# A helical minibinder against a copper amine oxidase N-terminal domain

A tyrosine on a loop, beside a patch of hydrophobic strand residues, was the landmark of this site. The target was a copper amine oxidase N-terminal domain-containing protein from Bacillota, and the binder a 93-residue minibinder. All structures and outcomes were computed, and none was confirmed by experiment.

Target sequence: MSASTLPTFIPINQSKDIVIFIDGELQIFKKAPVEINGRTLVPLRAIFEALGARVDWDEATQTVTAMKDGTTIKLTIGSKVAYKNGKKLNLDVPAQLFNGDTTMVPIRFVSEALGAKVAWDGYSNAVIISND

Starting binder: QEEDEEDNLSEEEYQEIKRYFLEKLAETADKYRSKGYSLEMVIQALYAFAFRIKLKYEKNKGFLEVNGKSFKMSKRSFSKLRYELREKVNQLQ

A model of the two together, with the target as the first chain:
């Protein structure tokens, strides 16, 4: 009977402590995740590599190419358009430079483009990524 | 259909499942404490663990794997399990 829906704890969602899990393992990035326009952004190279992709950078075009298992993702800094194996994809928030030193990208976009499933848990302030 | 309301679990089986996940919760907490994470981050990780159990439950159409055995849990029994796991996490604060 005491299994009521009593409030136990309401997480304080102030975007300071977003945590990321990939296949059950906590991910720690050099630059903390940030929320922009409802999207969680993380360091671009770090998230692509954590998902098993190789990342190449073209300075002249400001374009990232990420490759994993026959999938190629191309995205250009500042653009809301990316490509998966040549097919156009749209981003709500572009990949962008933070504090002059770190390119950040929406974690859901990258994860789903590479075939992972993404869930958000507001209770734990966590992004949950599964490669299954 | 009404299959989600069917509950084939004995109380003993429910307690077996509960013990299993409470042990996994404790192991997760110990893992992150030993790595030096803050109490707040450990608590976040434990709530996320409970959420990942929910994701597995949904993916597997109401089944959970416990000690190599598969158990079908009704939505009611699973909600009770989730509540009890969250209650345990709350005790760490």
């Amino acid at each position: 009977m005491s299994a009521s829906t009593l409030p136990t704890f309401i997480p304080i969602n102030q975007s300071k402590d977003i945590v990321i899990f990939i296949d059950g393992e906590l991910q720690i990035f050099k630059k903390a995740p940030v929320e922009i326009n409802g999207r969680t952004l993380v360091p671009l190279r770090a998230i692509f590599e954590a998902l098993g992709a190789r990342v190449d950078w073209d300075e002249a075009t400001q374009t990232v190419t990420a490759m994993k298992d026959g999938t190629t993702i191309k995205l250009t800094i500042g653009s809301k358009v990316a490509y998966k194996n040549g097919k156009k994809l749209n981003l709500d928030v572009p990949a962008q430079l933070f504090n002059g030193d770190t390119t950040m990208v929406p974690i859901r976009f990258v994860s789903e483009a590479l075939g992972a499933k993404v869930a958000w848990d507001g209770y734990s302030n966590a992004v949950i990524i599964s490669n299954d | 259909q009404e299959e989600d309301e069917e509950d084939n679990l004995s109380e003993e089986e429910y307690q077996e499942i509960k013990r299993y996940f409470l042990e996994k919760l404790a192991e997760t907490a110990d893992k992150y404490r030993s790595k030096g994470y803050s109490l707040e981050m450990v608590i976040q990780a434990l709530y996320a663990f409970a959420f990942r159990i929910k994701l597995k439950y949904e993916k597997n159409k109401g089944f959970l794997e416990v000690n190599g055995k598969s158990f079908k849990m009704s939505k009611r029994s699973f909600s009770k399990l989730r509540y009890e796991l969250r209650e345990k996490v709350n005790q760490l604060q």

That tyrosine, the target's Tyr123, initially met binder Tyr47 and Arg86. The binder's second helix crossed target Val19, Phe21 and Ile128, while its first reached target Glu25 and Leu26. Each candidate was made from, and compared with, the current lead. Mutated residues always belong to the binder.

## The Tyr123 and Asp17 loops

The first candidate carried Arg86→Tyr in the third helix. Of the two, the starting design was predicted to be by far the better binder, and it was kept. Arginine had rested against target Tyr123, whereas the variant could not be placed reliably, leaving no contacts to explain the loss.

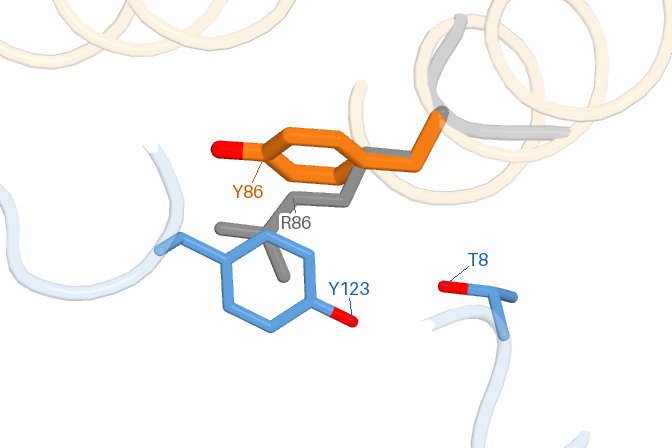
Arg86→Tyr laid onto the earlier pose near target Thr8 and Tyr123, with the old side chain gray, the new one orange and target residues blue. These views use one predicted model apiece and draw its polar contacts as dashes; a bond that most other predictions lack is treated as absent in the text.

Modelling suggested that Gln44→Arg, in the second helix, greatly enhanced recognition of the target. Glutamine had touched target Val19 and hydrogen-bonded to the backbone of Asp17 and Ser124. Arginine kept these interactions, reached the backbone of Asn125 and formed a salt bridge with Asp17. Its positive, hydrogen-donating tip apparently suited this acidic site, and the variant became the current lead.

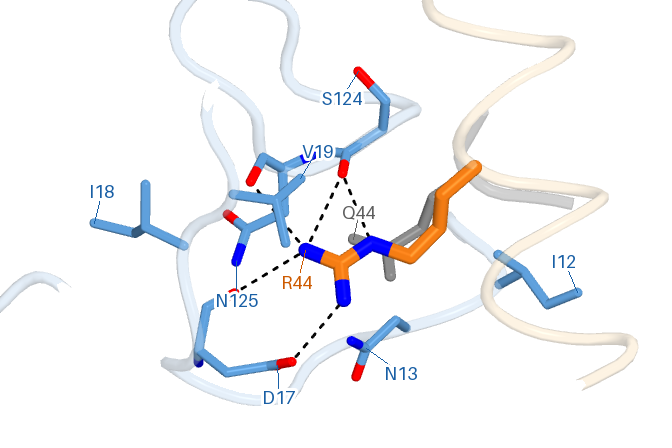
Gln44→Arg among target Asp17, Val19, Ser124 and Asn125.

The variant combining Glu2→Asp, Glu40→Asn and Phe63→Ser was seemingly a weaker binder when modelled, and was dropped. Asn40, in the second helix, replaced a negative charge near target Asp17 with hydrogen bonds to Asn13 and Ser15. Positions 2 and 63 made no lasting target contact. Elsewhere, some contacts formed while those of binder Met41, Tyr47 and Phe51 thinned, and no single mutation could be blamed.

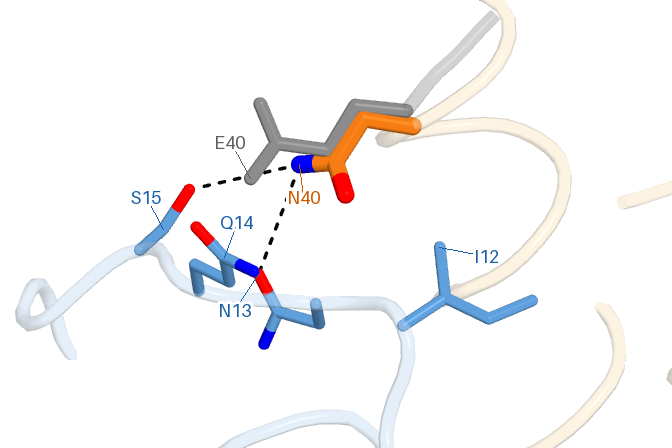
Glu40→Asn beside target Asn13 and Ser15.

## Around Phe21 and Glu25

The predicted outcome of Lys31→Glu, Arg52→Ile and Arg86→Glu was a large loss of engagement. Lys31, in the first helix, and Arg52, in the second, had formed salt bridges with target Glu25 and Asp23, respectively, and Arg86 had met Tyr123. The rejected variant had no dependable binding mode, possibly because it stripped positive charge from a surface facing acidic residues.

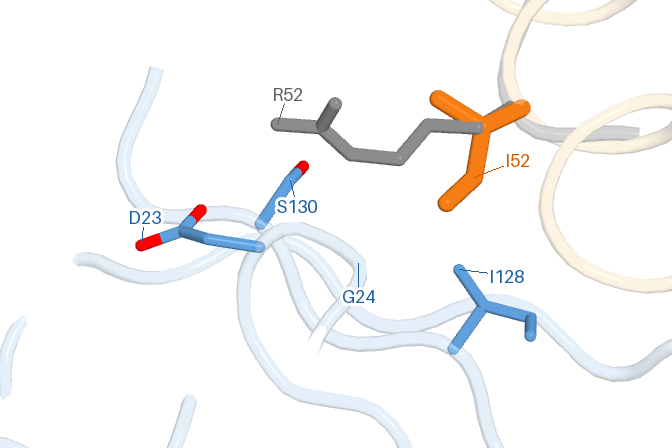
Arg52→Ile near target Asp23, Gly24 and Ile128.

With Ile53→Val, affinity was expected to stay about the same. Neither side chain at this second-helix position made sustained contact with the target, so losing a methylene group probably mattered little. Isoleucine was retained.

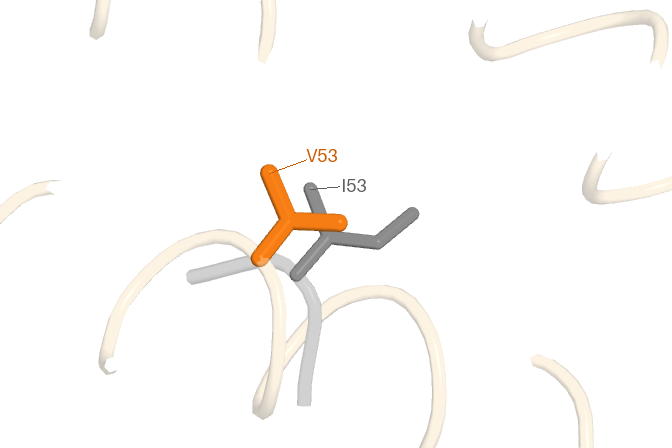
Ile53→Val, with no target residue close enough to be drawn.

Between the current lead and a candidate bearing Lys31→Glu, Tyr32→Lys and Ala45→Arg, predictions strongly favored the lead. Besides the Lys31 salt bridge, the mutations removed a tyrosine that lay against target Leu26 and bonded to its backbone, and an alanine that sat on Phe21. No trustworthy complex emerged. Charge repulsion, lost packing and crowding by arginine were all plausible causes.

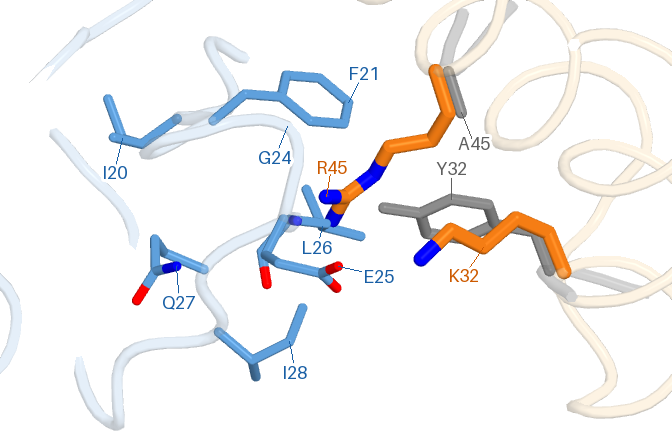
Tyr32→Lys and Ala45→Arg laid onto the earlier pose near target Phe21, Glu25 and Leu26.

## The third helix and the hydrophobic strands

The model indicated that Phe63→Ser, Ser79→Glu and Arg86→Tyr together enhanced recognition, and all three entered the current lead. Tyr86 kept arginine's contact with target Tyr123 and added Phe9, aromatic neighbors well suited to its ring. Glu79 newly touched target Ala3, Ser63 stayed off the interface, and binder Lys59 bonded to the backbone of target Asp132. Since Tyr86 alone had fared badly in the starting design, its value appeared to depend on Arg44 or the accompanying mutations.

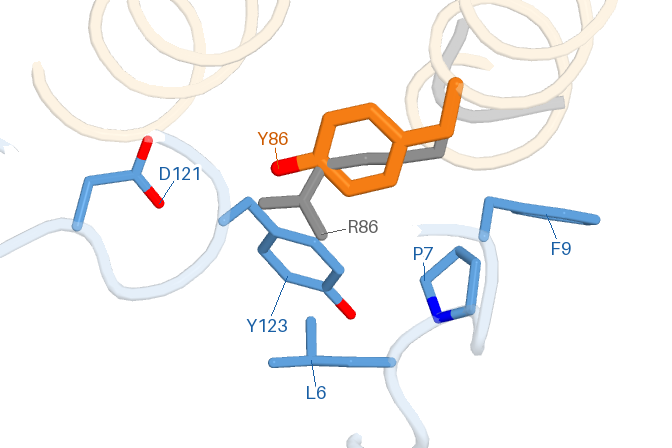
Arg86→Tyr among target Leu6, Pro7, Phe9 and Tyr123.

Modelled with the target, the Met41→Val, Leu55→Arg and Arg82→Phe variant appeared a much weaker binder and was discarded. In the second helix, Met41 had covered target Leu26, and Leu55 had covered Ala119 and Ile128. Arg82 had only grazed Leu6. The variant's position was uncertain, but shortening one hydrophobic side chain and charging another may have disrupted this nonpolar packing.

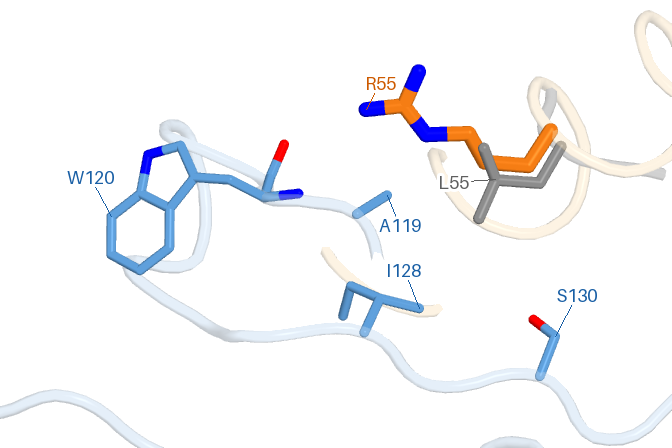
Leu55→Arg laid onto the earlier pose near target Ala119, Trp120 and Ile128.

## The loop from Phe9 to Asp17

Glu40→Leu produced essentially no change in computed engagement and was not adopted. It removed the negative charge near target Asp17, but leucine found no stable partner. Relieving that repulsion was apparently insufficient by itself.

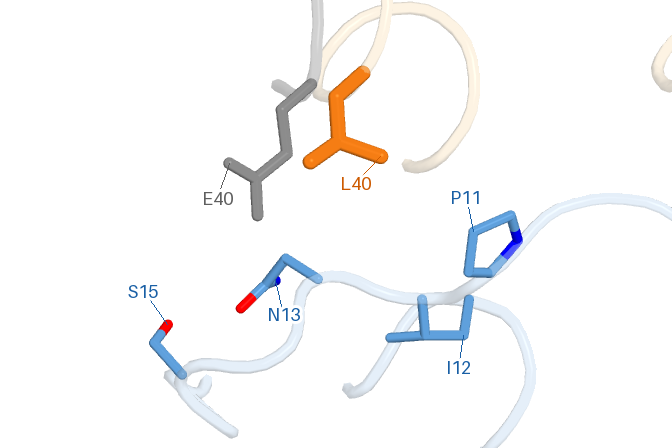
Glu40→Leu near target Ile12, Asn13 and Ser15.

With Glu40→Asn alone, predicted affinity increased, giving a new current lead. Asparagine also removed the charge, but its amide hydrogen-bonded to target Ser15. Binder Ile43, Arg44 and Tyr47 gained contacts with target Ile12, Ser15 and Phe9, respectively, although binder Lys59 lost its salt bridge to Asp132. The contrast with leucine suggested that a short polar group helped seat this loop. The earlier loss involving Asn40 may have reflected its companion mutations or the different background.

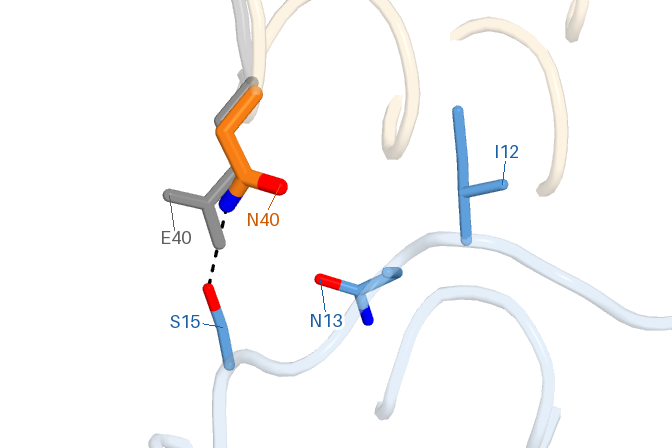
Glu40→Asn near target Ile12, Asn13 and Ser15.

Of the current lead and its Glu87→Lys variant, the lead was the better predicted binder and remained in place. Both side chains at this third-helix position merely brushed target Phe9, but binder Tyr47 lost contact with that ring. Any effect of the charge reversal seemed indirect, and the contacts did not reveal its cause.

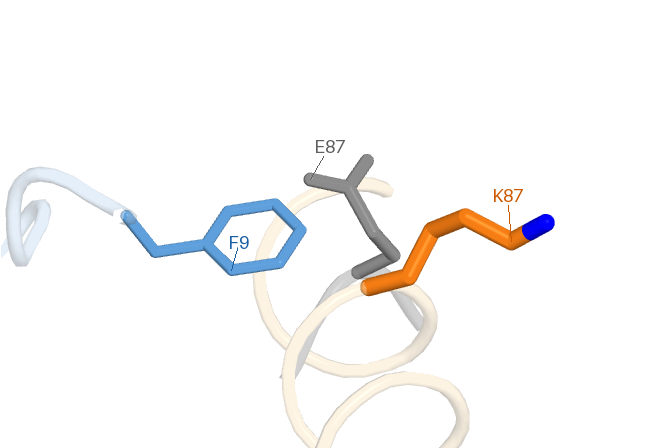
Glu87→Lys beside target Phe9.

## The Ile128 patch and its flanks

According to the model, Phe51→Leu, Lys59→Met and Tyr83→Arg severely hindered recognition, and none was kept. In the second helix, Leu51 retained target Asp121 and Ile128 but lost Ala119 and Trp120, while Met59 exchanged a hydrogen bond to the Asp132 backbone for contact with Lys117. In the third, Arg83 kept target Pro7 but lost Leu6. Binder Tyr47 also loosened its hold. Despite some new contacts elsewhere, the lost aromatic coverage probably contributed, though no mutation was isolated.

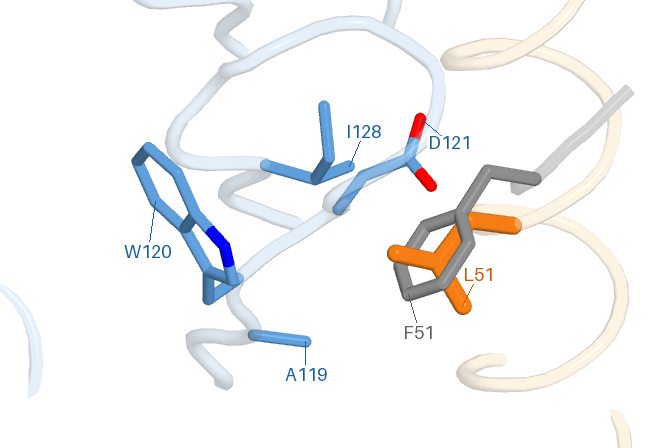
Phe51→Leu against target Ala119, Trp120, Asp121 and Ile128.

The candidate with Arg52→Lys, Tyr83→Lys and Gln93→Phe looked far weaker in the modelling and was set aside. Arg52 had lain along target Asp23, Gly24 and Ile128, Tyr83 against Leu6 and Pro7, and the terminal Gln93 against Ile12. With no credible placement of the variant, the loss could not be apportioned among them.

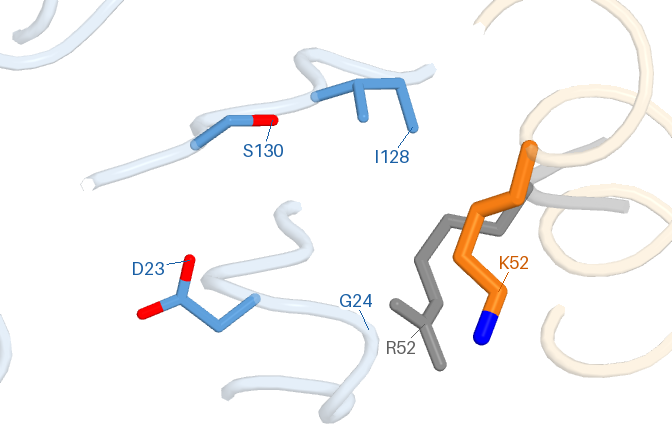
Arg52→Lys near target Asp23, Gly24 and Ile128.

## The Asp17 loop and the target's N-terminal segment

For Arg44→Lys, the computed outcome was a large loss of engagement, so arginine stayed. Lysine still bonded to the backbone of target Asp17 and Ser124, and added that of Ser15, but lost the Asp17 salt bridge and contact with Asn13. Binder Ile43 and Tyr47 also lost interactions with target Ile12. Positive charge alone evidently did not suffice, perhaps because only arginine's broad guanidinium group could engage the backbone and the carboxylate together.

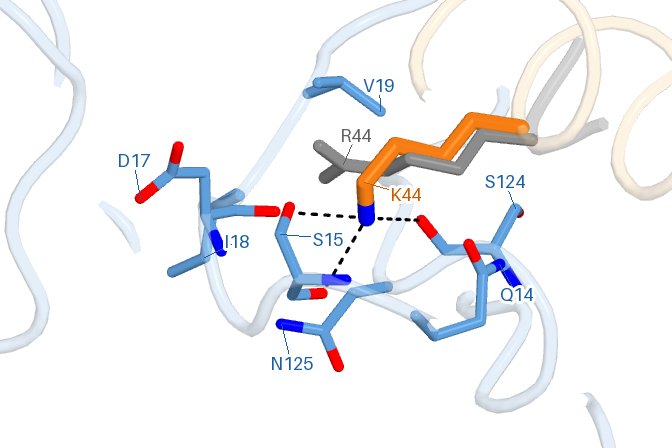
Arg44→Lys among target Ser15, Asp17, Val19 and Ser124.

After Arg76→Glu, affinity was predicted to remain much as it was, and the current lead was unchanged. This third-helix arginine had skimmed target Ala3, and glutamate skimmed Ser2 and Ala3. So marginal a contact seemed indifferent to charge.

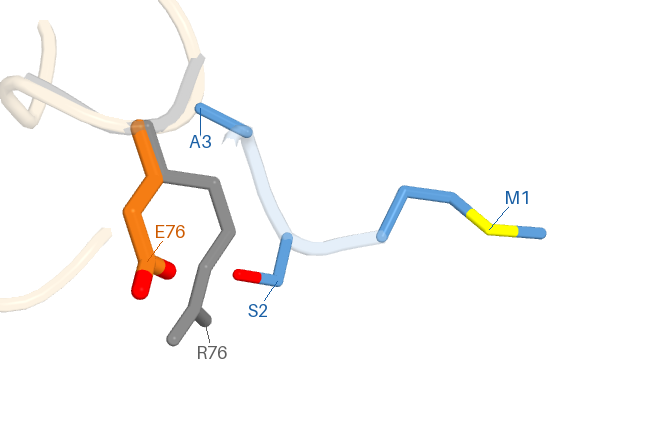
Arg76→Glu near target Met1, Ser2 and Ala3.

Compared with the Tyr86→Gly variant, the current lead was predicted to bind far better and was retained. Glycine gave up the contacts with target Phe9 and Tyr123, and binder Asn90 also lost Phe9. This single mutation supported an important role for the ring in this background, although glycine may also have destabilized the helix.

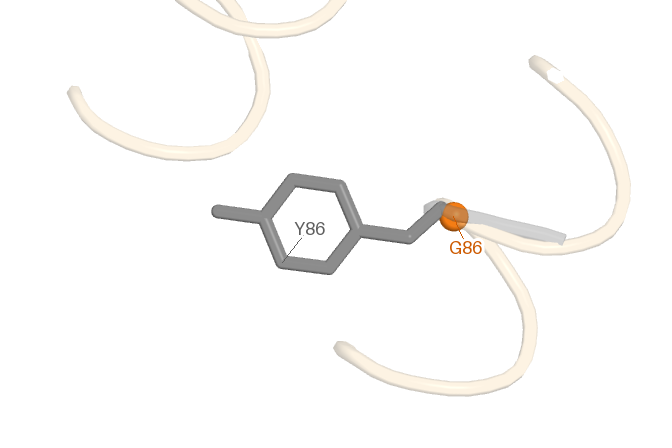
Tyr86→Gly, with the old binder laid onto the new pose and no target residue close enough to be drawn.

## The interface as a whole

The best design carried Glu40→Asn, Gln44→Arg, Phe63→Ser, Ser79→Glu and Arg86→Tyr. Its interface was modelled with confidence, and it was predicted to bind far better than the starting design.

Final binder: QEEDEEDNLSEEEYQEIKRYFLEKLAETADKYRSKGYSLNMVIRALYAFAFRIKLKYEKNKGSLEVNGKSFKMSKRSFEKLRYELYEKVNQLQ

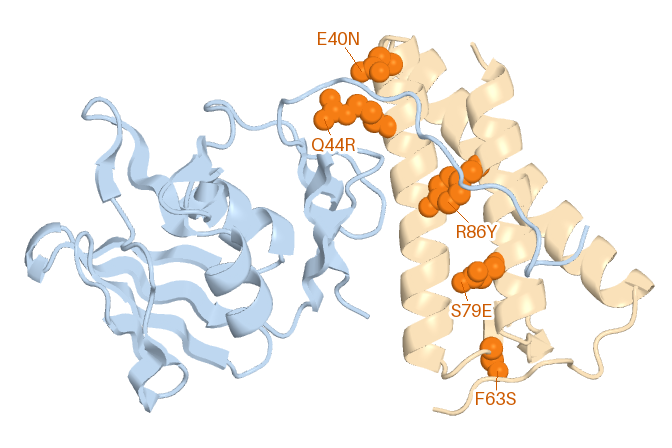
The final complex, with the target pale blue, the binder pale orange and side chains that differ from the start shown as orange spheres.

The predictions most clearly favored arginine at binder position 44, joining the charge of target Asp17 to the backbone around Asp17 and Ser124. They also favored a short, neutral hydrogen-bonding residue at position 40, facing target Ser15. In that setting, they preferred tyrosine at 86, against target Phe9 and Tyr123, both of which binder Tyr47 also contacted.

Evidence for the remaining positions came from grouped mutations and was less specific. It favored keeping aromatic residues at binder positions 32, 51 and 83, nonpolar ones at 41 and 55, and a small one at 45 over target Phe21. It likewise supported Lys31 and Arg52 along the target's acidic Asp23–Glu25 loop. Binder positions 53 and 76 tolerated the changes tried. The predictions argued against lysine at 44 or 87, glycine at 86, and combinations that put charges on the hydrophobic patches or acids opposite the acidic loop.